The binder, a nanobody, covers a patch of β-strands and adjoining loops on mannose-6-phosphate isomerase from Bacteroidota. The strands offer both nonpolar and polar side chains, and the loops expose backbone groups available for hydrogen bonding. All structures and effects described here are computed, and none has been confirmed by experiment.

Target sequence: MSIHNKVIHKHLHEVNEFLAGDHTRLREVLHPANDNVELPYSLAHARLEPGAASLPHRLQKSDELYYFLEGRGALHVEEAVYPVQAGDAVLVPAGALQHLENTGQDQLTFLCIVSPPWSEAEEKVEQHRR

Starting nanobody: QVQLVESGGGLVQAGGSLRLSCGASGTDIGFYGMGWYRQASGKQRELVASIFSAGNTFYADSVKGRFTISRDNAKNTVYLQMNSLKPEDTAVYYCKAYNVEEYDVNLYWGQGTQVTVSS

Predicted complex (target, then binder):
């Protein structure tokens, strides 16, 4: 069975959204566990309200790629702070402490691509959101 | 020129309390996110607590329920109230301030204050 022998087509509005305790609203758009497919990555769509921030976390084995769709923010990686806005991409390497802050007056909307795919074990190590 | 000066460190018995202060000059911290970091001997510097300009706060798991970050914009000062101190809280504590502009970040560190918790 080929890992990519079928088209997987998703409409964002049909993917369940979860409100995390840090005010992040997440949708798991593509994930091997949810979509019964072997993928080398997972894709989430996320939103942060003005003044909200994600919980600090590390992914022990996975890189996390942020791609920003709308709004403005500050991405904290270890001691560094990166300004982010629509059209920006930031690759956070495995093991780095990270969290995202919405510094704008509008919703901050972004994609998270995690490779290898995000796993629950990393969530148990850093935080208990979802 | 922006300067951050930490104070309030010292030697304290386990179970005791300290309040750290970070006084800022050269800017209005009302427009800044603020944070406390600490570095124990032989370890990397780690996040302890953050307070955003909007007032939201975050804490490292190791200090939740024991430490409280707060800000007083009128005094241009950020505080870290540290209660129920443990020997593993021994470190140099640093104040950090940042301001995110459209394409830039202004980021400042204090010189640190030593906290030593004896058993």
């Amino acid at each position: 069975m080929s890992i990519h022998n079928k088209v997987i087509h998703k409409h964002l509005h049909e993917v369940n959204e979860f409100l995390a305790g840090d005010h992040t609203r997440l949708r798991e758009v593509l994930h091997p566990a949810n979509d019964n497919v072997e993928l080398p990555y997972s894709l989430a769509h996320a939103r942060l309200e003005p003044g909200a921030a994600s919980l600090p976390h590390r992914l022990q084995k996975s890189d996390e790629l942020y791609y920003f769709l709308e709004g403005r923010g500050a991405l904290h990686v270890e001691e560094a702070v990166y300004p982010v806005q629509a059209g920006d991409a930031v690759l956070v390497p495995a093991g780095a402490l990270q969290h995202l802050e919405n510094t704008g007056q509008d919703q901050l909307t972004f994609l998270c691509i995690v490779s290898p795919p995000w796993s629950e074990a990393e969530e148990k190590v850093e935080q208990h959101r979802r | 020129q922006v300067q951050l000066v930490e104070s309030g460190g010292g030697l304290v018995q386990a179970g005791g309390s300290l309040r750290l202060s970070c006084g800022a000059s050269g800017t209005d911290i009302g427009f800044y996110g603020m944070g406390w970091y600490r570095q124990a001997s032989g370890k990397q510097r780690e996040l302890v607590a953050s307070i955003f300009s909007a007032g939201n706060t975050f804490y490292a798991d190791s200090v939740k329920g024991r430490f409280t970050i707060s800000r007083d914009n009128a005094k241009n000062t950020v505080y870290l109230q540290m209660n129920s101190l443990k020997p593993e809280d021994t470190a140099v504590y640093y104040c950090k301030a940042y301001n995110v502009e459209e394409y830039d970040v202004n980021l400042y560190w204090g010189q640190g204050t030593q906290v030593t918790v004896s058993s």

Residues are numbered sequentially along each chain, without an antibody numbering scheme. At the start, the binder's CDR3 lies across target His76, Val81, Pro83 and Glu101, while CDR2 meets the target loop from Gly51 to Pro56. Framework Arg45 forms a salt bridge with target Glu79. Each design is compared with the parent sequence, meaning the best one so far.

## Design 1

N56Y/F58R/Y103S sharply reduces predicted binding. In the parent's CDR2, Asn56 hydrogen-bonds to the backbone of target Gly51 and Phe58 rests on target Leu55 and Pro56, while Tyr103 in CDR3 only grazes the target. Disturbing both CDR2 contacts may be costly, but the variant has no reliable pose to examine.

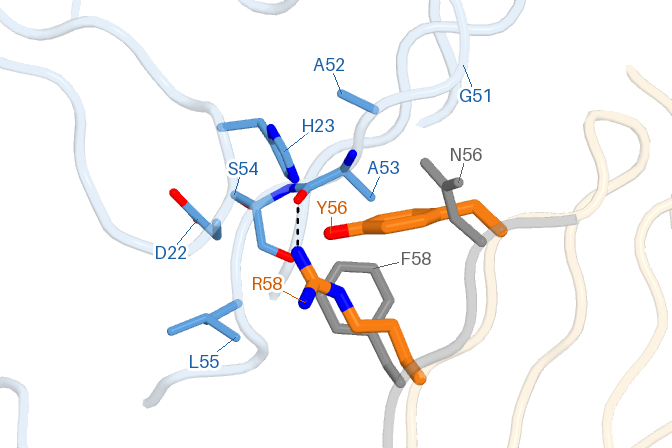
F58R and N56Y near target Gly51 and Leu55, with old side chains gray, new ones orange and target residues blue. The close-ups each come from a single predicted structure, whose polar contacts are dashed; the text counts only contacts that most of the models share.

## Design 2

With F58P/Y98D/D104A, predicted affinity decreases steeply, and no convincing complex emerges. Binder Tyr98 normally lies against target His76, Val81 and Glu101, hydrogen-bonding to the last. Aspartate would put a negative charge beside that glutamate, while proline removes the aromatic ring at binder position 58. Either could be responsible.

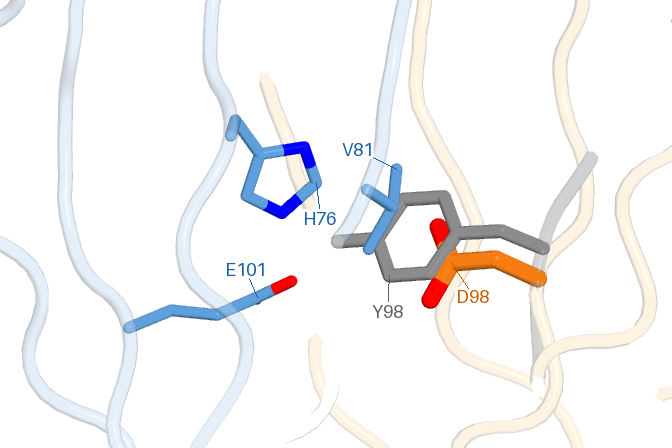
Y98D beside target His76, Val81 and Glu101.

## Design 3

L107F makes the modelled interaction much weaker. Leu107 in CDR3 sits against target Val81, and this mutation alone leaves the binder without a dependable placement. Both side chains are hydrophobic, so the larger, rigid ring is probably the wrong shape for the space.

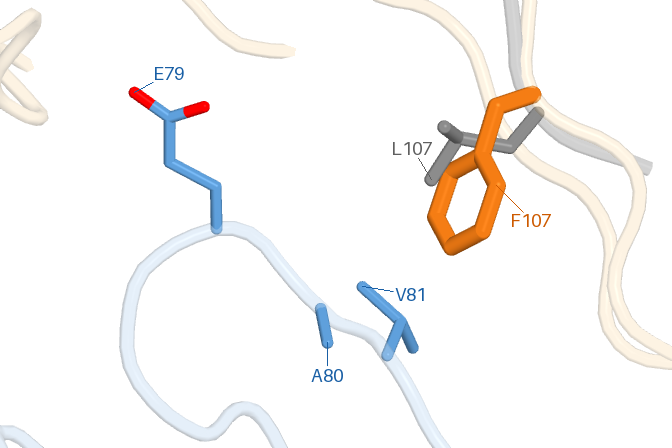
L107F near target Glu79, Ala80 and Val81.

## Design 4

S53I/N56S/T57K improves predicted binding. Binder Ser53 had no lasting contact, whereas Ile53 leans on target Glu101 and forms a backbone hydrogen bond with it. Binder Ser56 gives up the asparagine's bond to target Gly51, and position 57 remains out of contact. Binder Phe52, Ala54 and Asp61 also gain contacts with target His99, Gly51 and Gln127, respectively, suggesting that CDR2 seats better as a whole. All three mutations enter the parent sequence.

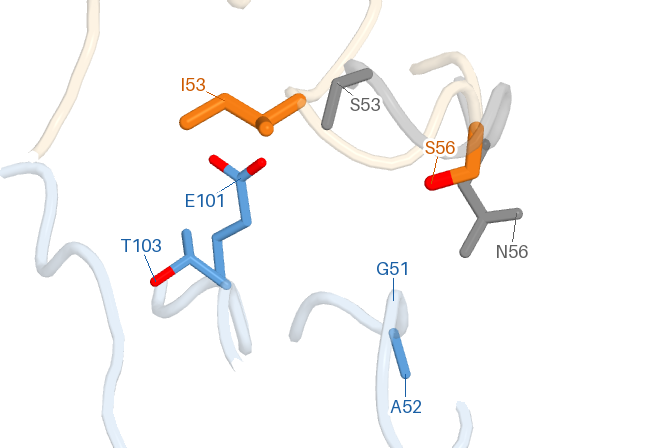
S53I and N56S near target Gly51, Glu101 and Thr103.

## Design 5

Predicted affinity decreases greatly with I53N/Y98F/E102T. Binder Ile53 and Tyr98 both engage target Glu101, while binder Glu102 is peripheral. Asparagine offers less nonpolar surface than isoleucine, and phenylalanine lacks tyrosine's hydroxyl. Both could loosen the hold on Glu101, although the pose is too uncertain to tell.

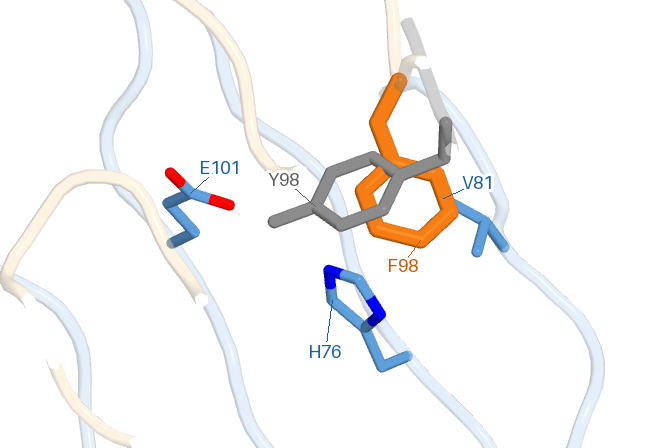
Y98F beside target His76, Val81 and Glu101.

## Design 6

The modelled interaction gets far weaker with Y98W/V105P/L107F, and the binder finds no settled position. All three original CDR3 residues touch target Val81. Since L107F was already damaging alone, this result says little about the tryptophan or proline.

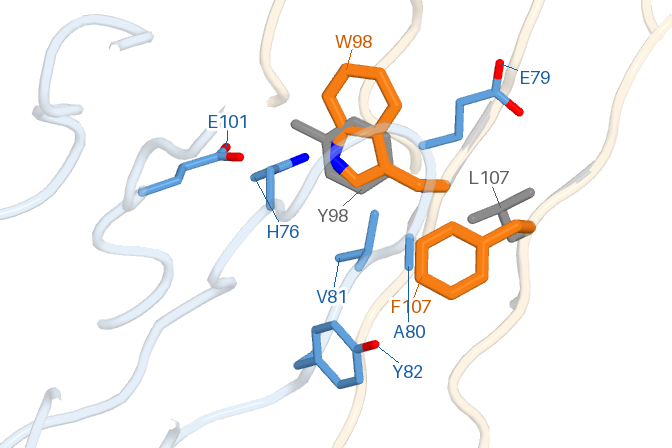
Y98W and L107F, laid onto the parent's pose, near target His76, Val81 and Glu101.

## Design 7

A54K/F58Y/N106E leaves predicted binding essentially unchanged. Binder Lys54 keeps alanine's contact with target Gly51 and also reaches target Thr103. Binder Tyr58 meets target Pro56 and Glu126 just as phenylalanine did, and position 106 stays clear of the target. Binder Leu107 loses contact with target Val81, perhaps offsetting the gain. The parent sequence is retained.

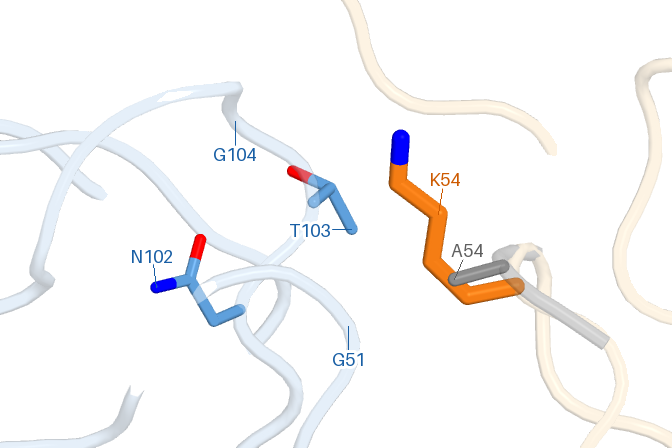
A54K near target Gly51, Thr103 and Gly104.

## Design 8

Predicted affinity increases with F52Y. This CDR2 ring still lies against target Ala53, His99 and Glu101, and now also hydrogen-bonds to His99. The added hydroxyl probably supplies a polar partner at no cost to packing. Further away, binder Tyr59 and Lys64 pick up target Arg130 and His128, respectively. Tyr52 is carried forward.

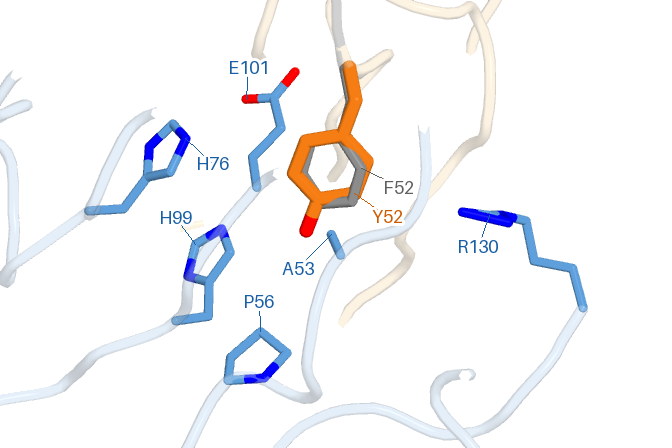
F52Y among target Ala53, His99 and Glu101.

## Design 9

Y52F/Y59W/K96F greatly reduces predicted binding, leaving no trustworthy pose. The reversion removes the hydroxyl that bonds to target His99, and binder Tyr59, which touched target Arg130, is enlarged. In CDR3, phenylalanine cannot reproduce the bond from Lys96 to the backbone of target Glu79. Earlier parents docked with Phe52, so the other mutations likely contribute.

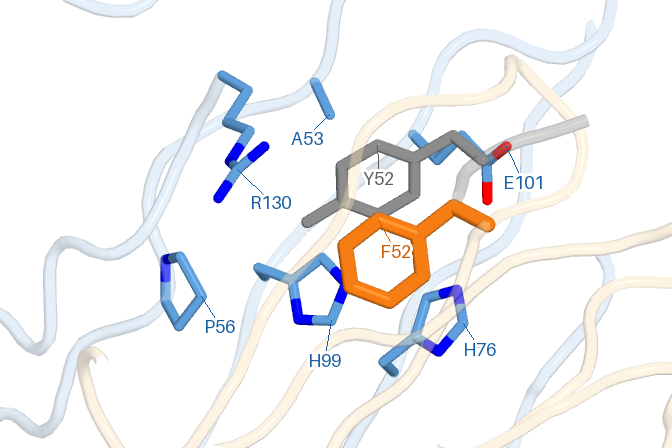
Y52F near target Ala53, His99 and Glu101.

## Design 10

S56H/F58Y/Y98K weakens the modelled interaction severely, and its geometry is unresolved. Binder Ser56 only brushed target Gly51 and Arg130, and Tyr58 was tolerated in design 7. Suspicion falls on the bulkier histidine and on binder Lys98, which could pair with target Glu101 but has no ring to cover target His76 and Val81.

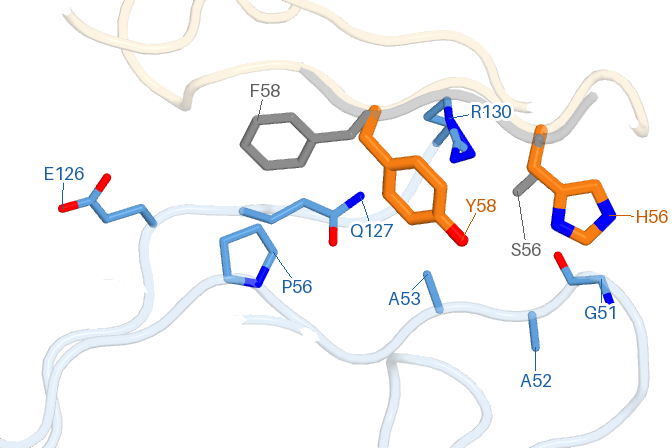
F58Y and S56H, laid onto the parent's pose, near target Gly51, Pro56 and Glu126.

## Design 11

Predicted binding is reduced by A54G/V100P/E102D. Binder Pro100 keeps valine's contacts with target Ala74 and Pro83 and adds Thr103. However, binder Gly54 barely meets target Gly51, and the shorter Asp102 loses glutamate's faint contacts. Binder Phe58, Tyr59 and Val105 also lose contacts, so a general loosening may outweigh the local gain.

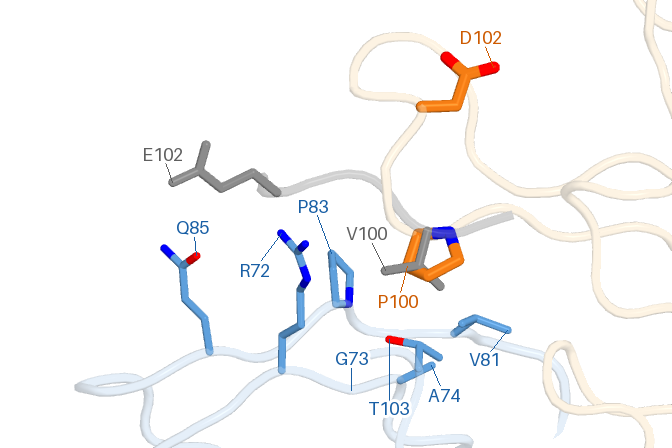
V100P and E102D near target Arg72, Ala74 and Pro83.

## Design 12

The modelled interaction gets stronger with A54K/F58W/N106E. Binder Lys54 touches target Gly51 and Thr103 and hydrogen-bonds to the backbone of target Gly104, and binder Ile53 also reaches Thr103. Binder Trp58 stays on target Pro56 but loses Glu126 and Gln127, while Glu106 makes no steady contact. Binder Tyr59 and Val105 give up some packing too.

The new hydrogen bond is a plausible source of the gain. Design 7 also had Lys54, without that bond, but differed at binder positions 52 and 58, so no one mutation can be credited. This becomes the parent sequence.

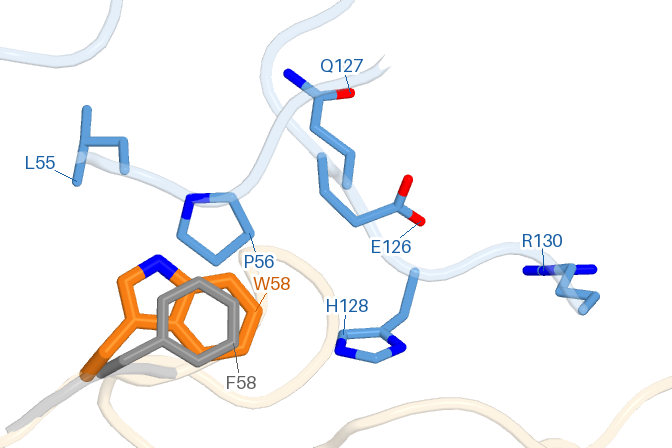
F58W near target Pro56, Glu126 and Gln127.

## Design 13

I53K/S56T/K96Y causes a large decrease in predicted affinity. Despite its complementary charge, binder Lys53 hardly touches target Glu101, and isoleucine's backbone bond and Thr103 contact disappear. Binder Thr56 lacks the bond that Ser56 makes to target Gly51 in the current parent, and Tyr96 loses the bond to target Glu79. A new bond from framework Tyr37 to the backbone of target Glu78 apparently cannot compensate.

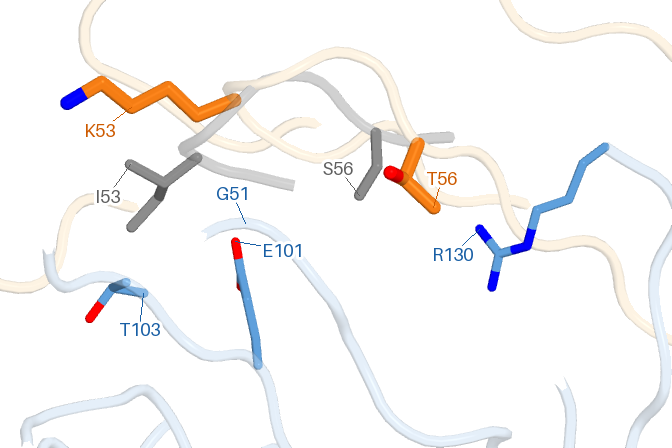
I53K and S56T near target Gly51, Glu101 and Thr103.

## Design 14

Predicted binding is heavily reduced with K96W/Y98N/Y103R/D104S, and no credible pose remains. These CDR3 mutations replace the residues that hydrogen-bond to target Glu79, Glu101 and Gln85, along with the marginal Asp104. Losing several anchors together could explain the result.

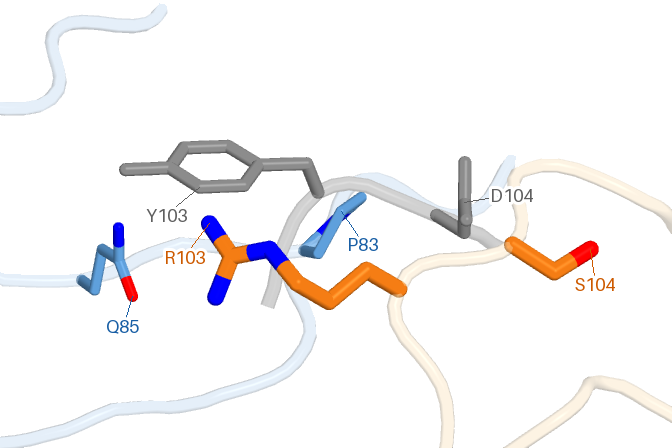
Y103R and D104S, laid onto the parent's pose, near target Pro83 and Gln85.

## Design 15

F31G/M34F/E102G/V105L increases predicted affinity. The two CDR1 positions make no steady target contact before or after. Binder Leu105 spans target Val81 and Pro83, where valine reached only Val81. Binder Gly102 surrenders glutamate's packing on target Gln85, and Val100 leaves target Ala74. Meanwhile, binder Tyr98 gains a hydrogen bond to target His76, and Tyr103 packs against and bonds to target Asp88. A longer hydrophobic side chain and a more flexible loop may together help CDR3 settle. All four mutations are kept.

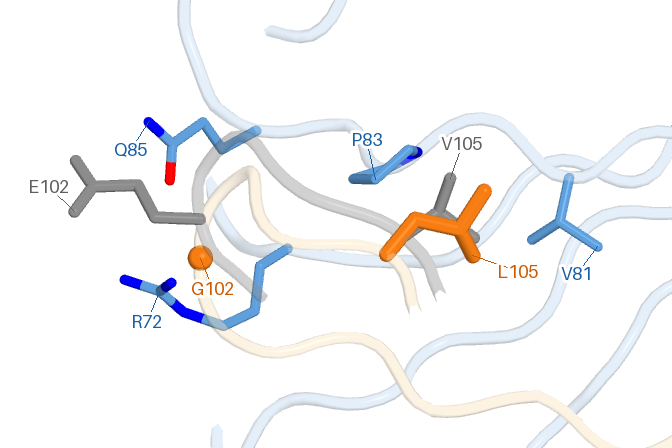
V105L and E102G near target Val81, Pro83 and Gln85.

## Design 16

G102L makes the modelled interaction weaker. Like glycine, binder Leu102 only skims target Arg72 and Pro83, now brushing Gln85 as well. Binder Val100 gains target Ala74 and Thr103, but Tyr103 loses its packing on target Asp88. Leucine probably alters the loop's shape while adding little contact of its own, and the parent sequence stands.

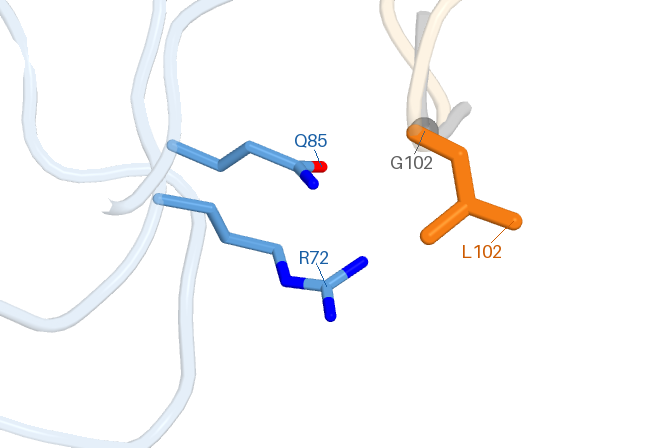
G102L near target Arg72 and Gln85.

## What the predictions favor

Design 15 is the best overall, with a confidently modelled interface and predicted binding far stronger than at the start.

Final nanobody: QVQLVESGGGLVQAGGSLRLSCGASGTDIGGYGFGWYRQASGKQRELVASIYIKGSKWYADSVKGRFTISRDNAKNTVYLQMNSLKPEDTAVYYCKAYNVEGYDLELYWGQGTQVTVSS

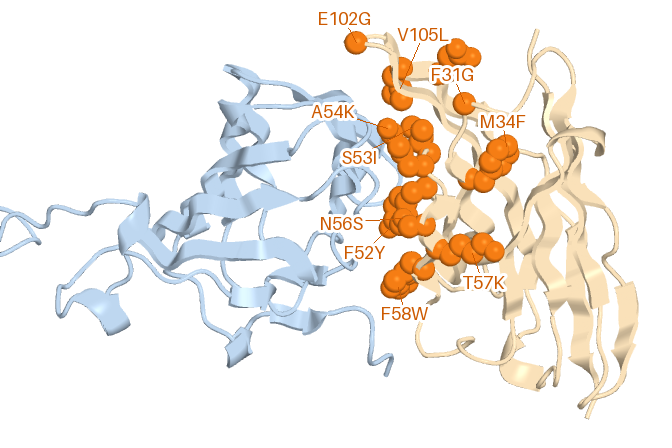
The final complex, with the target pale blue, the binder pale orange and side chains that differ from the start as orange spheres.

On the target's strands, the predictions favor tyrosines that both pack and hydrogen-bond: binder Tyr52 at His99, Tyr98 at His76 and Glu101, and Tyr103 at Gln85 and Asp88. Of these, only Tyr52 is tested by a single mutation. Target Val81 and Pro83 suit aliphatic partners such as binder Leu105 and Val100.

In CDR2, the favored arrangement has Ile53 beside target Glu101 and Thr103, Lys54 and Ser56 bonding to the backbones of target Gly104 and Gly51, and an aromatic ring at position 58 on target Pro56. Target Glu79 is held by binder Arg45 and Lys96.

The clearest things to avoid are phenylalanine at binder position 107 and leucine in place of Gly102. Every design that replaces binder Tyr98 or puts an aromatic residue in place of Lys96 also has much weaker predicted binding, although always in combination with other mutations.